Fitting a minibinder to a dTTP/UTP pyrophosphatase

How can a helical protein hold on to a surface that mixes small nonpolar patches with exposed backbone and charges of both signs? It has to cover the patches without crowding them and find partners for the polar groups it buries. That is the problem posed to a 65-residue minibinder by this site on a dTTP/UTP pyrophosphatase from Gammaproteobacteria. All structures and effects on binding here come from computation, and none has been measured.

The target sequence is MDFILASASPRRAELLCQLGLSFKIHAADIDETLNTHEKALDYVLRMARTKGQVVSEHYPPEAVVIAADTVVCLEQTIMGKPKNQSDSESMLTQLSSQTHNVHTALVVIYQNDLRHCICSSEVTFRALTPLEIERYWQTGEPIDKAGSYAIQGQAARFIQHLTGSYSGVMGLPLYELDQLLKPVLMAAENK

The starting binder is MSEEAKERVEFIMGQYKIVLEFAYKQGNEELFEKLKEKAKKQSGNEELFEEYFKKFLEYLKEKYQ

Structure prediction before any mutation:
Amino acid sequence: MDFILASASPRRAELLCQLGLSFKIHAADIDETLNTHEKALDYVLRMARTKGQVVSEHYPPEAVVIAADTVVCLEQTIMGKPKNQSDSESMLTQLSSQTHNVHTALVVIYQNDLRHCICSSEVTFRALTPLEIERYWQTGEPIDKAGSYAIQGQAARFIQHLTGSYSGVMGLPLYELDQLLKPVLMAAENK
Amino acid sequence: MSEEAKERVEFIMGQYKIVLEFAYKQGNEELFEKLKEKAKKQSGNEELFEEYFKKFLEYLKEKYQ
């Protein structure tokens, strides 16, 4: 059974390895533009579905394509990847002493059947000082991360509380993925 | 260079090793170079990154040769 991770994210690859699966990485370049007035949950699901569908076109139906997308939201504001140091510091200042949402959409495509879910978590930051925020940028970790942080890295010490899925916040919710893969694996066994 | 520069390069390099290894093993040169460039930019010191990357590339060549 061939597994394809439709993501070049180091974190998603690391997480998928924890399930003991052998897989290939095949990332697709897609238009990630947020549509006017698009809500976070609709956006994150659309991104994950699009990534999965584009990649699945390159493989036979027997391949299992796994795609995901992650957004960080403070209330109605989607916090994307920081454009620069000033943008990162602005995001982290806003997240300081707040509880924000992290939504990860997960898509599994097998035999032209698309299954999906959205894993939603709440992350609470303690108060952050300007100096901590500045030093965090200097590590390089905030670059290319939604909300300008990574839960499993050096920003772990900013996180006072998590309600939800640690792997979901990292970018690939493993409990949900296991649940979506069960019917796929059972179908393969009956061939 | 400074110890902070070394620490950052090692940290960023470490984050990308898994996906770089996957790309190398797959023979996907385009993906490998894209990931290398992303890591190099995030490292904050391209010359030092290239120095560390040479050792990692030698490891990959030995492992998969």
């Amino acid at each position: 059974m061939d597994f394809i991770l439709a993501s070049a994210s180091p974190r998603r690859a690391e997480l998928l390895c924890q399930l003991g699966l052998s897989f290939k990485i095949h990332a697709a370049d897609i238009d990630e533009t947020l549509n006017t007035h698009e809500k976070a949950l609709d956006y994150v699901l659309r991104m994950a579905r699009t990534k999965g569908q584009v990649v699945s076109e390159h493989y036979p139906p027997e391949a299992v394509v796994i795609a995901a997308d992650t957004v960080v939201c403070l209330e109605q504001t989607i916090m994307g990847k920081p454009k620069n140091q000033s943008d990162s510091e602005s995001m982290l200042t806003q997240l300081s002493s707040q509880t924000h949402n992290v939504h990860t959409a997960l898509v599994v495509i097998y035999q032209n059947d698309l299954r999906h879910c959205i894993c939603s978590s709440e992350v609470t930051f303690r108060a952050l000082t300007p100096l901590e925020i500045e030093r965090y940028w200097q590590t390089g970790e905030p670059i290319d991360k939604a909300g300008s942080y990574a839960i499993q890295g050096q920003a772990a010490r900013f996180i006072q509380h998590l309600t939800g899925s640690y792997s979901g916040v990292m970018g690939l919710p493993l409990y949900e993925l296991d649940q979506l893969l069960k019917p796929v694996l059972m179908a393969a066994e009956n061939k | 260079m400074s110890e902070e520069a070394k620490e950052r390069v090692e940290f960023i390099m470490g984050q990308y090793k898994i996906v770089l290894e996957f790309a190398y093993k797959q023979g996907n040169e385009e993906l490998f170079e894209k990931l290398k460039e992303k890591a190099k930019k995030q490292s904050g010191n391209e010359e030092l990154f290239e120095e560390y990357f040479k050792k990692f590339l030698e490891y990959l060549k030995e492992k998969y040769q």

The binder's first helix supplies most of the contacts, reaching from the target loop at Q138 to E141, past P10 and E14, to the strand carrying I25. Its second helix touches the target's I25, D29, I143 and D144. Every substitution is in the binder, and each mutant is compared with the working design, the best one so far.

What happens when Q15E and V19L are made together in the first helix? The pair is predicted to impair binding severely. Binder Q15 only grazes the target, whereas glutamate forms a salt bridge with target K145 but sits near the like charge of E141. Leucine at 19 keeps valine's contacts with target P10 and I25 and adds A8, while binder F11 loses target Q154. This mutant alone cannot apportion the blame.

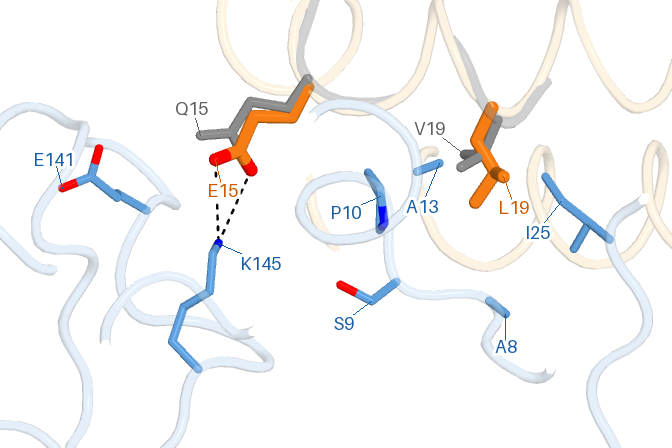
Q15E and V19L near target A8, P10, I25, E141 and K145, with old side chains in gray, new ones in orange and target residues in blue. Only one of the repeated predictions is pictured each time, with dashes for its possible hydrogen bonds; the text counts only contacts that most of the models share.

How does I18V, in the same helix, fare? It is expected to hurt. Both side chains rest against target E14, and binder V19 gains a contact with target A13. Valine has one carbon fewer and may cover less surface, but the contacts offer no clear explanation.

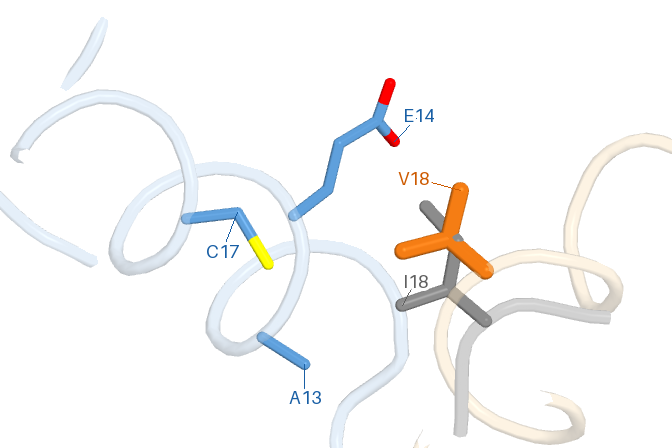
I18V beside target A13, E14 and C17.

What does V19L do alone? The model predicts much weaker binding. Leucine again touches target A8 as well as P10 and I25, so an extra contact is no guarantee of a better fit. Its longer side chain probably crowds a space that suits valine, which could account for the loss in the earlier pair without any role for Q15E.

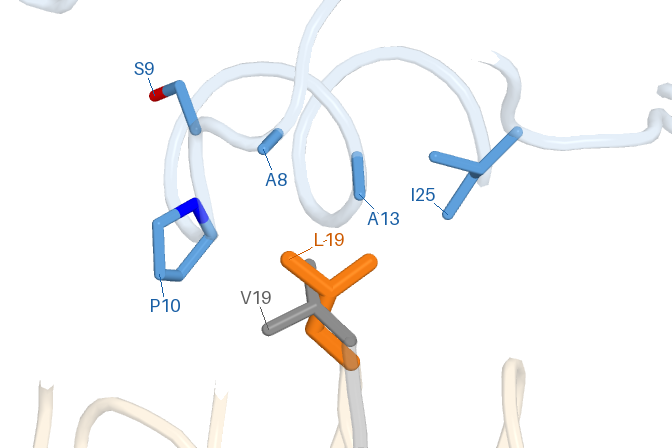
V19L among target A8, P10, A13 and I25.

Does reversing a charge with E62K matter? Predicted binding is essentially unchanged. The position lies in the third helix, where neither glutamate nor lysine makes lasting contact with the target, so the working design keeps E62.

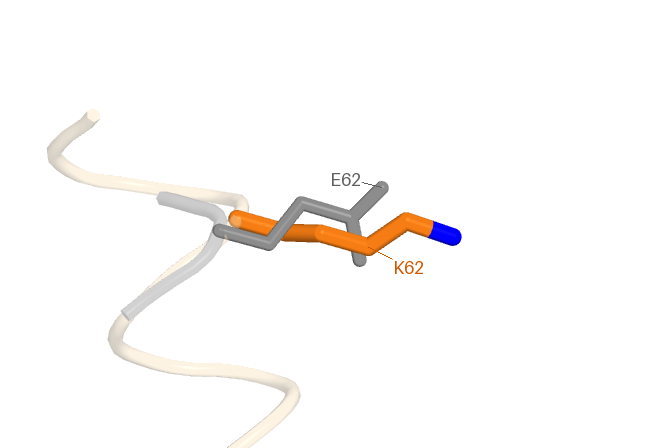
E62K, with no target residue near enough to be shown.

What follows from F22V in the first helix? It is predicted to improve binding. Phenylalanine lies against target C17, F23 and I25, and valine retains the last two. Binder Q15 gains a hydrogen bond to target E141, binder V19 trades target I25 for A13, and binder K34 loses its salt bridge to target D29. These scattered changes suggest that removing the ring lets the helix settle differently. F22V enters the working design.

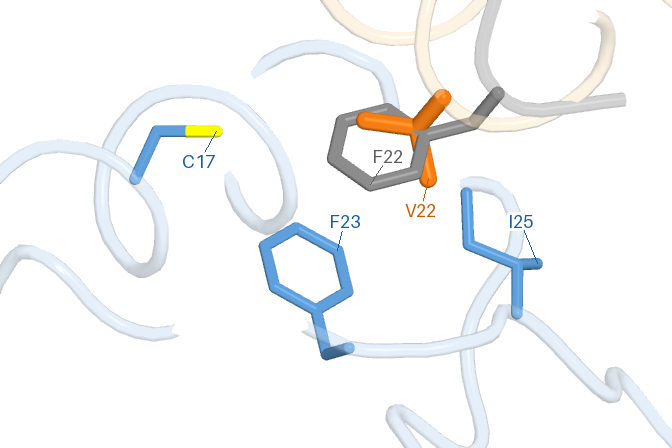
F22V facing target C17, F23 and I25.

What about R8Y with Y16F, both in the first helix? Together they are expected to hurt badly. Arginine hydrogen-bonds to the backbone of target Q138 and lies along Q138 and T139. Tyrosine bonds to the T139 and G140 backbone instead and leaves Q138. Phenylalanine at 16 still touches target P10. Binder I18 gains target A13, but binder I12 loses target G140 and the bond from binder Q15 disappears. A rigid ring may follow this loop less well than arginine, although the hydroxyl missing at 16 could also matter.

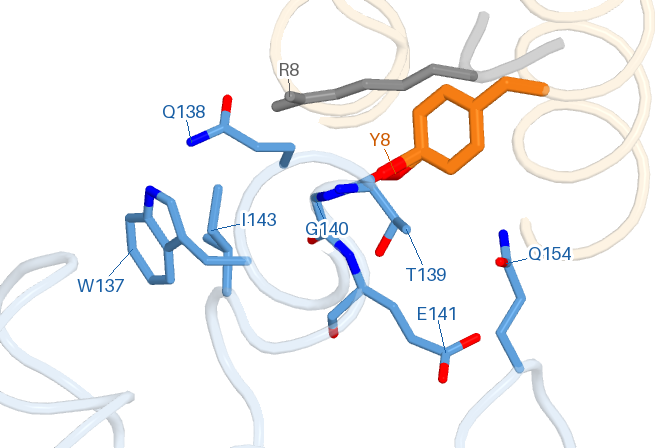
R8Y by the target loop containing Q138, T139, G140 and E141.

Does K41R, in the second helix, make a difference? The prediction hardly moves. The positive charge is preserved and neither residue engages the target consistently, so K41 stays.

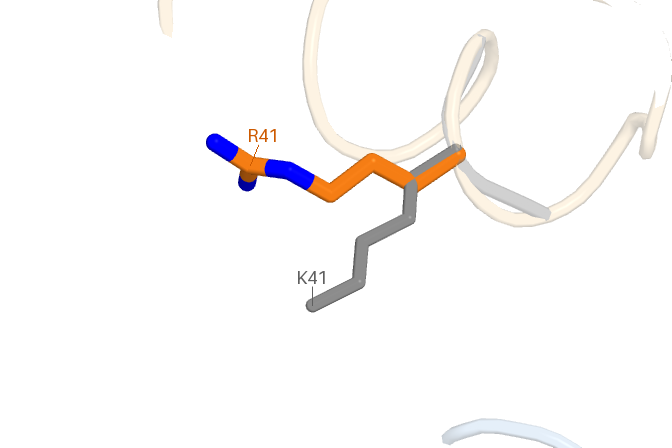
K41R, with no target residue within drawing range.

How does I18V fare now that position 22 is valine? This time it is expected neither to help nor to hurt. V18 keeps target E14 and also meets C17, which the binder's F22 used to touch. That contact may offset the lost carbon, so a substitution's effect can depend on its neighbors. The working design retains I18.

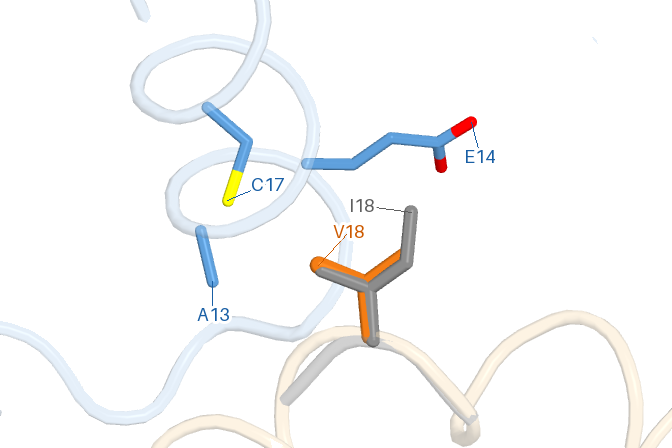
I18V next to target A13, E14 and C17.

And V19L in this new setting? A large loss of binding is predicted once more. Leucine adds target A8 and I25 to valine's P10 and A13, and binder R8 gains target G140, but binder Q15 no longer bonds to target E141. Crowding remains a plausible cause, with or without the ring at 22.

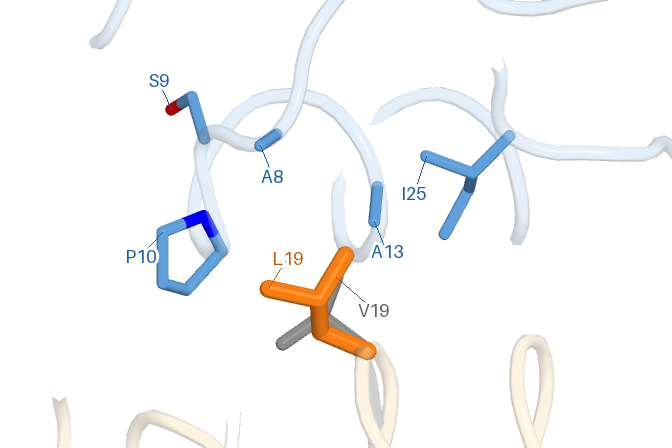
V19L surrounded by target A8, P10, A13 and I25.

What comes of pairing I18F with L31V in the second helix? The mutant is predicted to impair binding greatly. F18 spreads from target E14 onto A13 and C17, while the shortened residue 31 nearly loses target I25. Binder N28, K34 and L35 gain contacts, but binder V22 leaves target F23 and Q26 no longer nestles against target I25. Either added bulk at 18 or lost bulk at 31 could be unsettling this nonpolar patch.

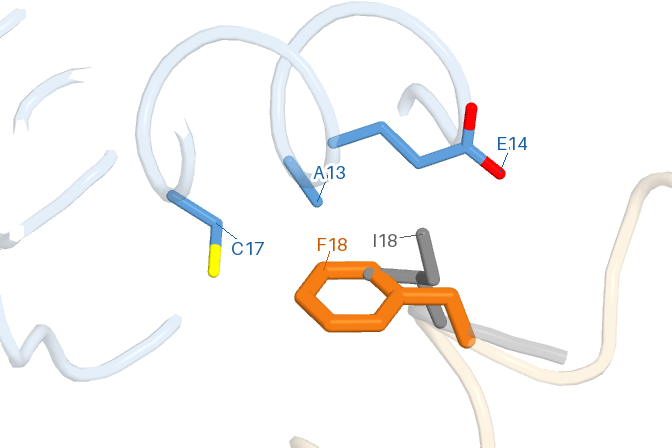
I18F over target A13, E14 and C17.

How do I18R and the loop substitution N28Y work together? They are expected to hurt substantially. Arginine keeps the contact with target E14, adds a salt bridge to it and reaches C17. Residue 28 only brushes target I25, before and after. An exposed salt bridge may not repay the cost of stripping water from its charges, or tyrosine may strain the binder's loop, but the contacts do not settle it.

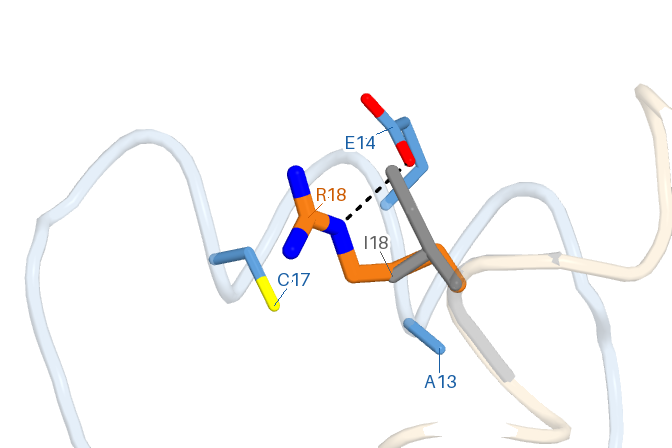
I18R alongside target A13, E14 and C17.

What is the effect of V19F with Q42N? Predicted binding falls sharply. In the working design V19 meets target P10 and A13, and Q42, in the second helix, meets target I143. The mutant gives no reliable bound arrangement, so its contacts cannot be read. Crowding at 19 would agree with the leucine results, though the shorter residue at 42 may contribute.

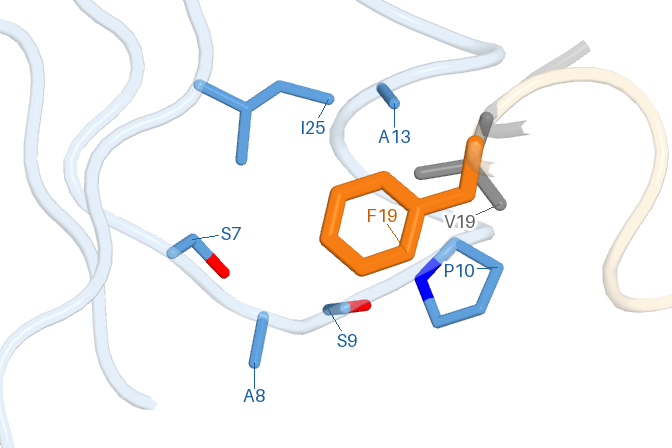
V19F near target A8, P10, A13 and I25.

What if the first helix takes Q15F and Y16L? This pair is predicted to impair binding heavily, and again the model cannot place the binder with confidence. Phenylalanine cannot make glutamine's hydrogen bond to target E141, and leucine removes the ring that lay on target P10. Either loss could be responsible.

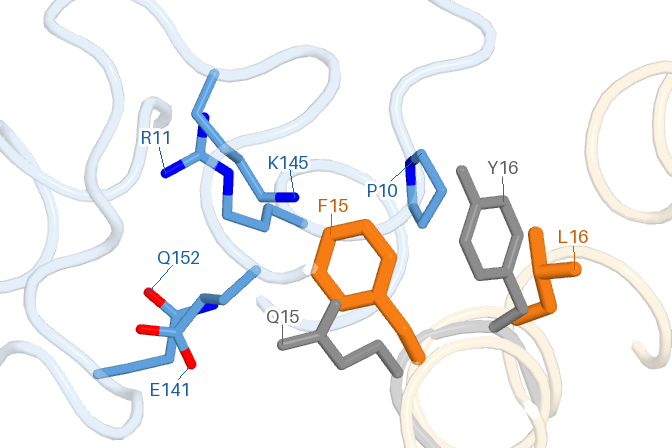
Q15F and Y16L near target P10, E141 and K145.

Where do R8N and V22L lead? The combination is expected to hurt. The shorter asparagine touches only target T139, giving up the Q138 backbone bond, while leucine keeps valine's contacts with target F23 and I25. Binder I18 gains target C17, but binder I12, Q15 and V19 lose target G140, E141 and A13 respectively. Lost reach at 8 and renewed bulk at 22 are both credible causes.

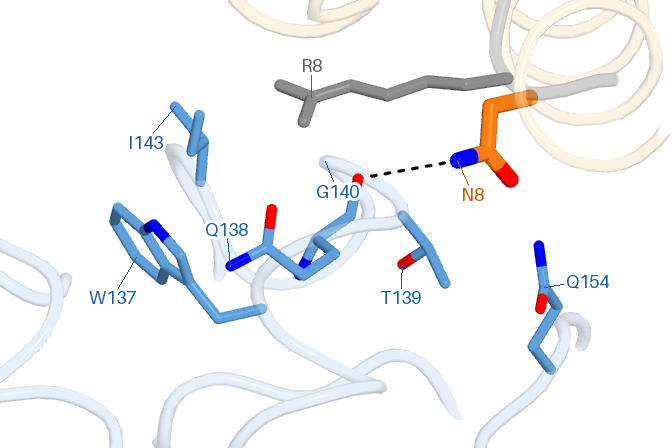
R8N beside target Q138, T139 and G140.

How does Q15E do when paired with A23L, also in the first helix? The two are predicted to improve binding. Glutamate exchanges the hydrogen bond to target E141 for a salt bridge with K145, despite the nearby negative charge. Leucine at 23 reaches target I25, which alanine did not steadily touch. Binder L31 moves from target I25 to A8, where L35 joins it, and binder R8 gains target G140. The salt bridge, the added nonpolar cover or both may be responsible. Both substitutions join the working design.

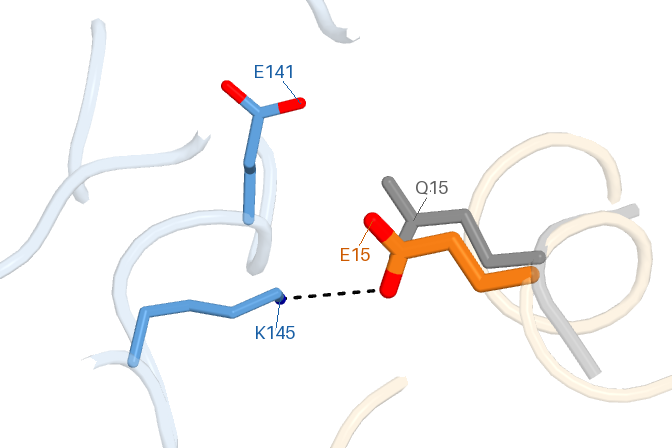
Q15E with target E141 and K145.

What does L35F do in the second helix? It is expected to hurt. Phenylalanine touches target A8 as leucine did, but binder L31 loses that contact and Q26 packs less against target I25. Binder K38 moves away from the like charge of target K81, evidently without enough benefit. The ring probably displaces its neighbors, and L35 stays.

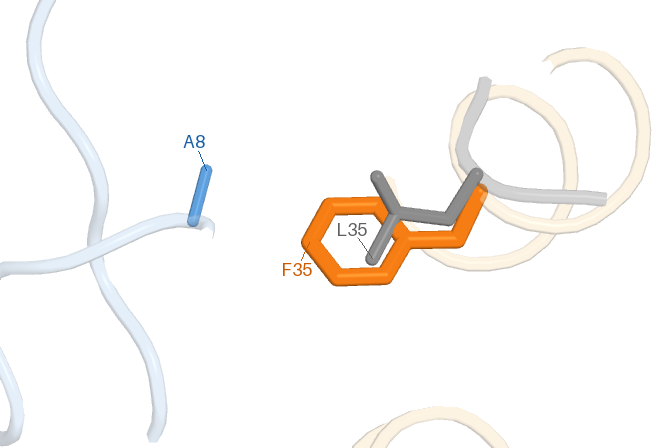
L35F against target A8.

The best design overall carries Q15E, F22V and A23L. It is predicted to bind far better than the start, with a confidently modelled interface.

Its sequence is MSEEAKERVEFIMGEYKIVLEVLYKQGNEELFEKLKEKAKKQSGNEELFEEYFKKFLEYLKEKYQ

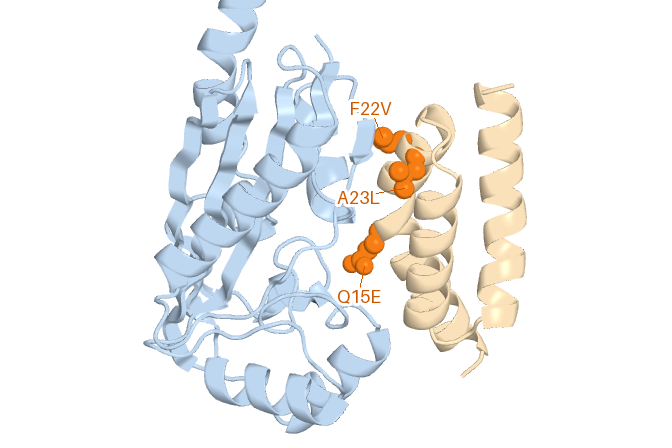
The final complex, with the target in pale blue, the binder in pale orange and side chains that differ from the start as orange spheres.

What, then, does this target want? The predictions favor moderately sized nonpolar side chains along the middle of the interface: valine at binder 19 against target P10 and A13, valine at 22 against F23 and I25, and isoleucine or valine at 18 once 22 is small. They favor leucine over phenylalanine at binder 35, beside target A8. Leucine at 23, covering target I25, and glutamate at 15, pairing with target K145, are supported as a pair.

The best model also keeps binder R8 bonded to the target's Q138 backbone, Y16 on P10, L31 on A8 and Q42 at I143, though none of these was changed alone. Binder F11, I12, Q26 and K38 make contacts but are untested, and the swaps at 41 and 62 make little predicted difference. Above all, the predictions argue against extra bulk at 19, aromatic rings at 22 and 35, and trusting a substitution simply because it adds contacts.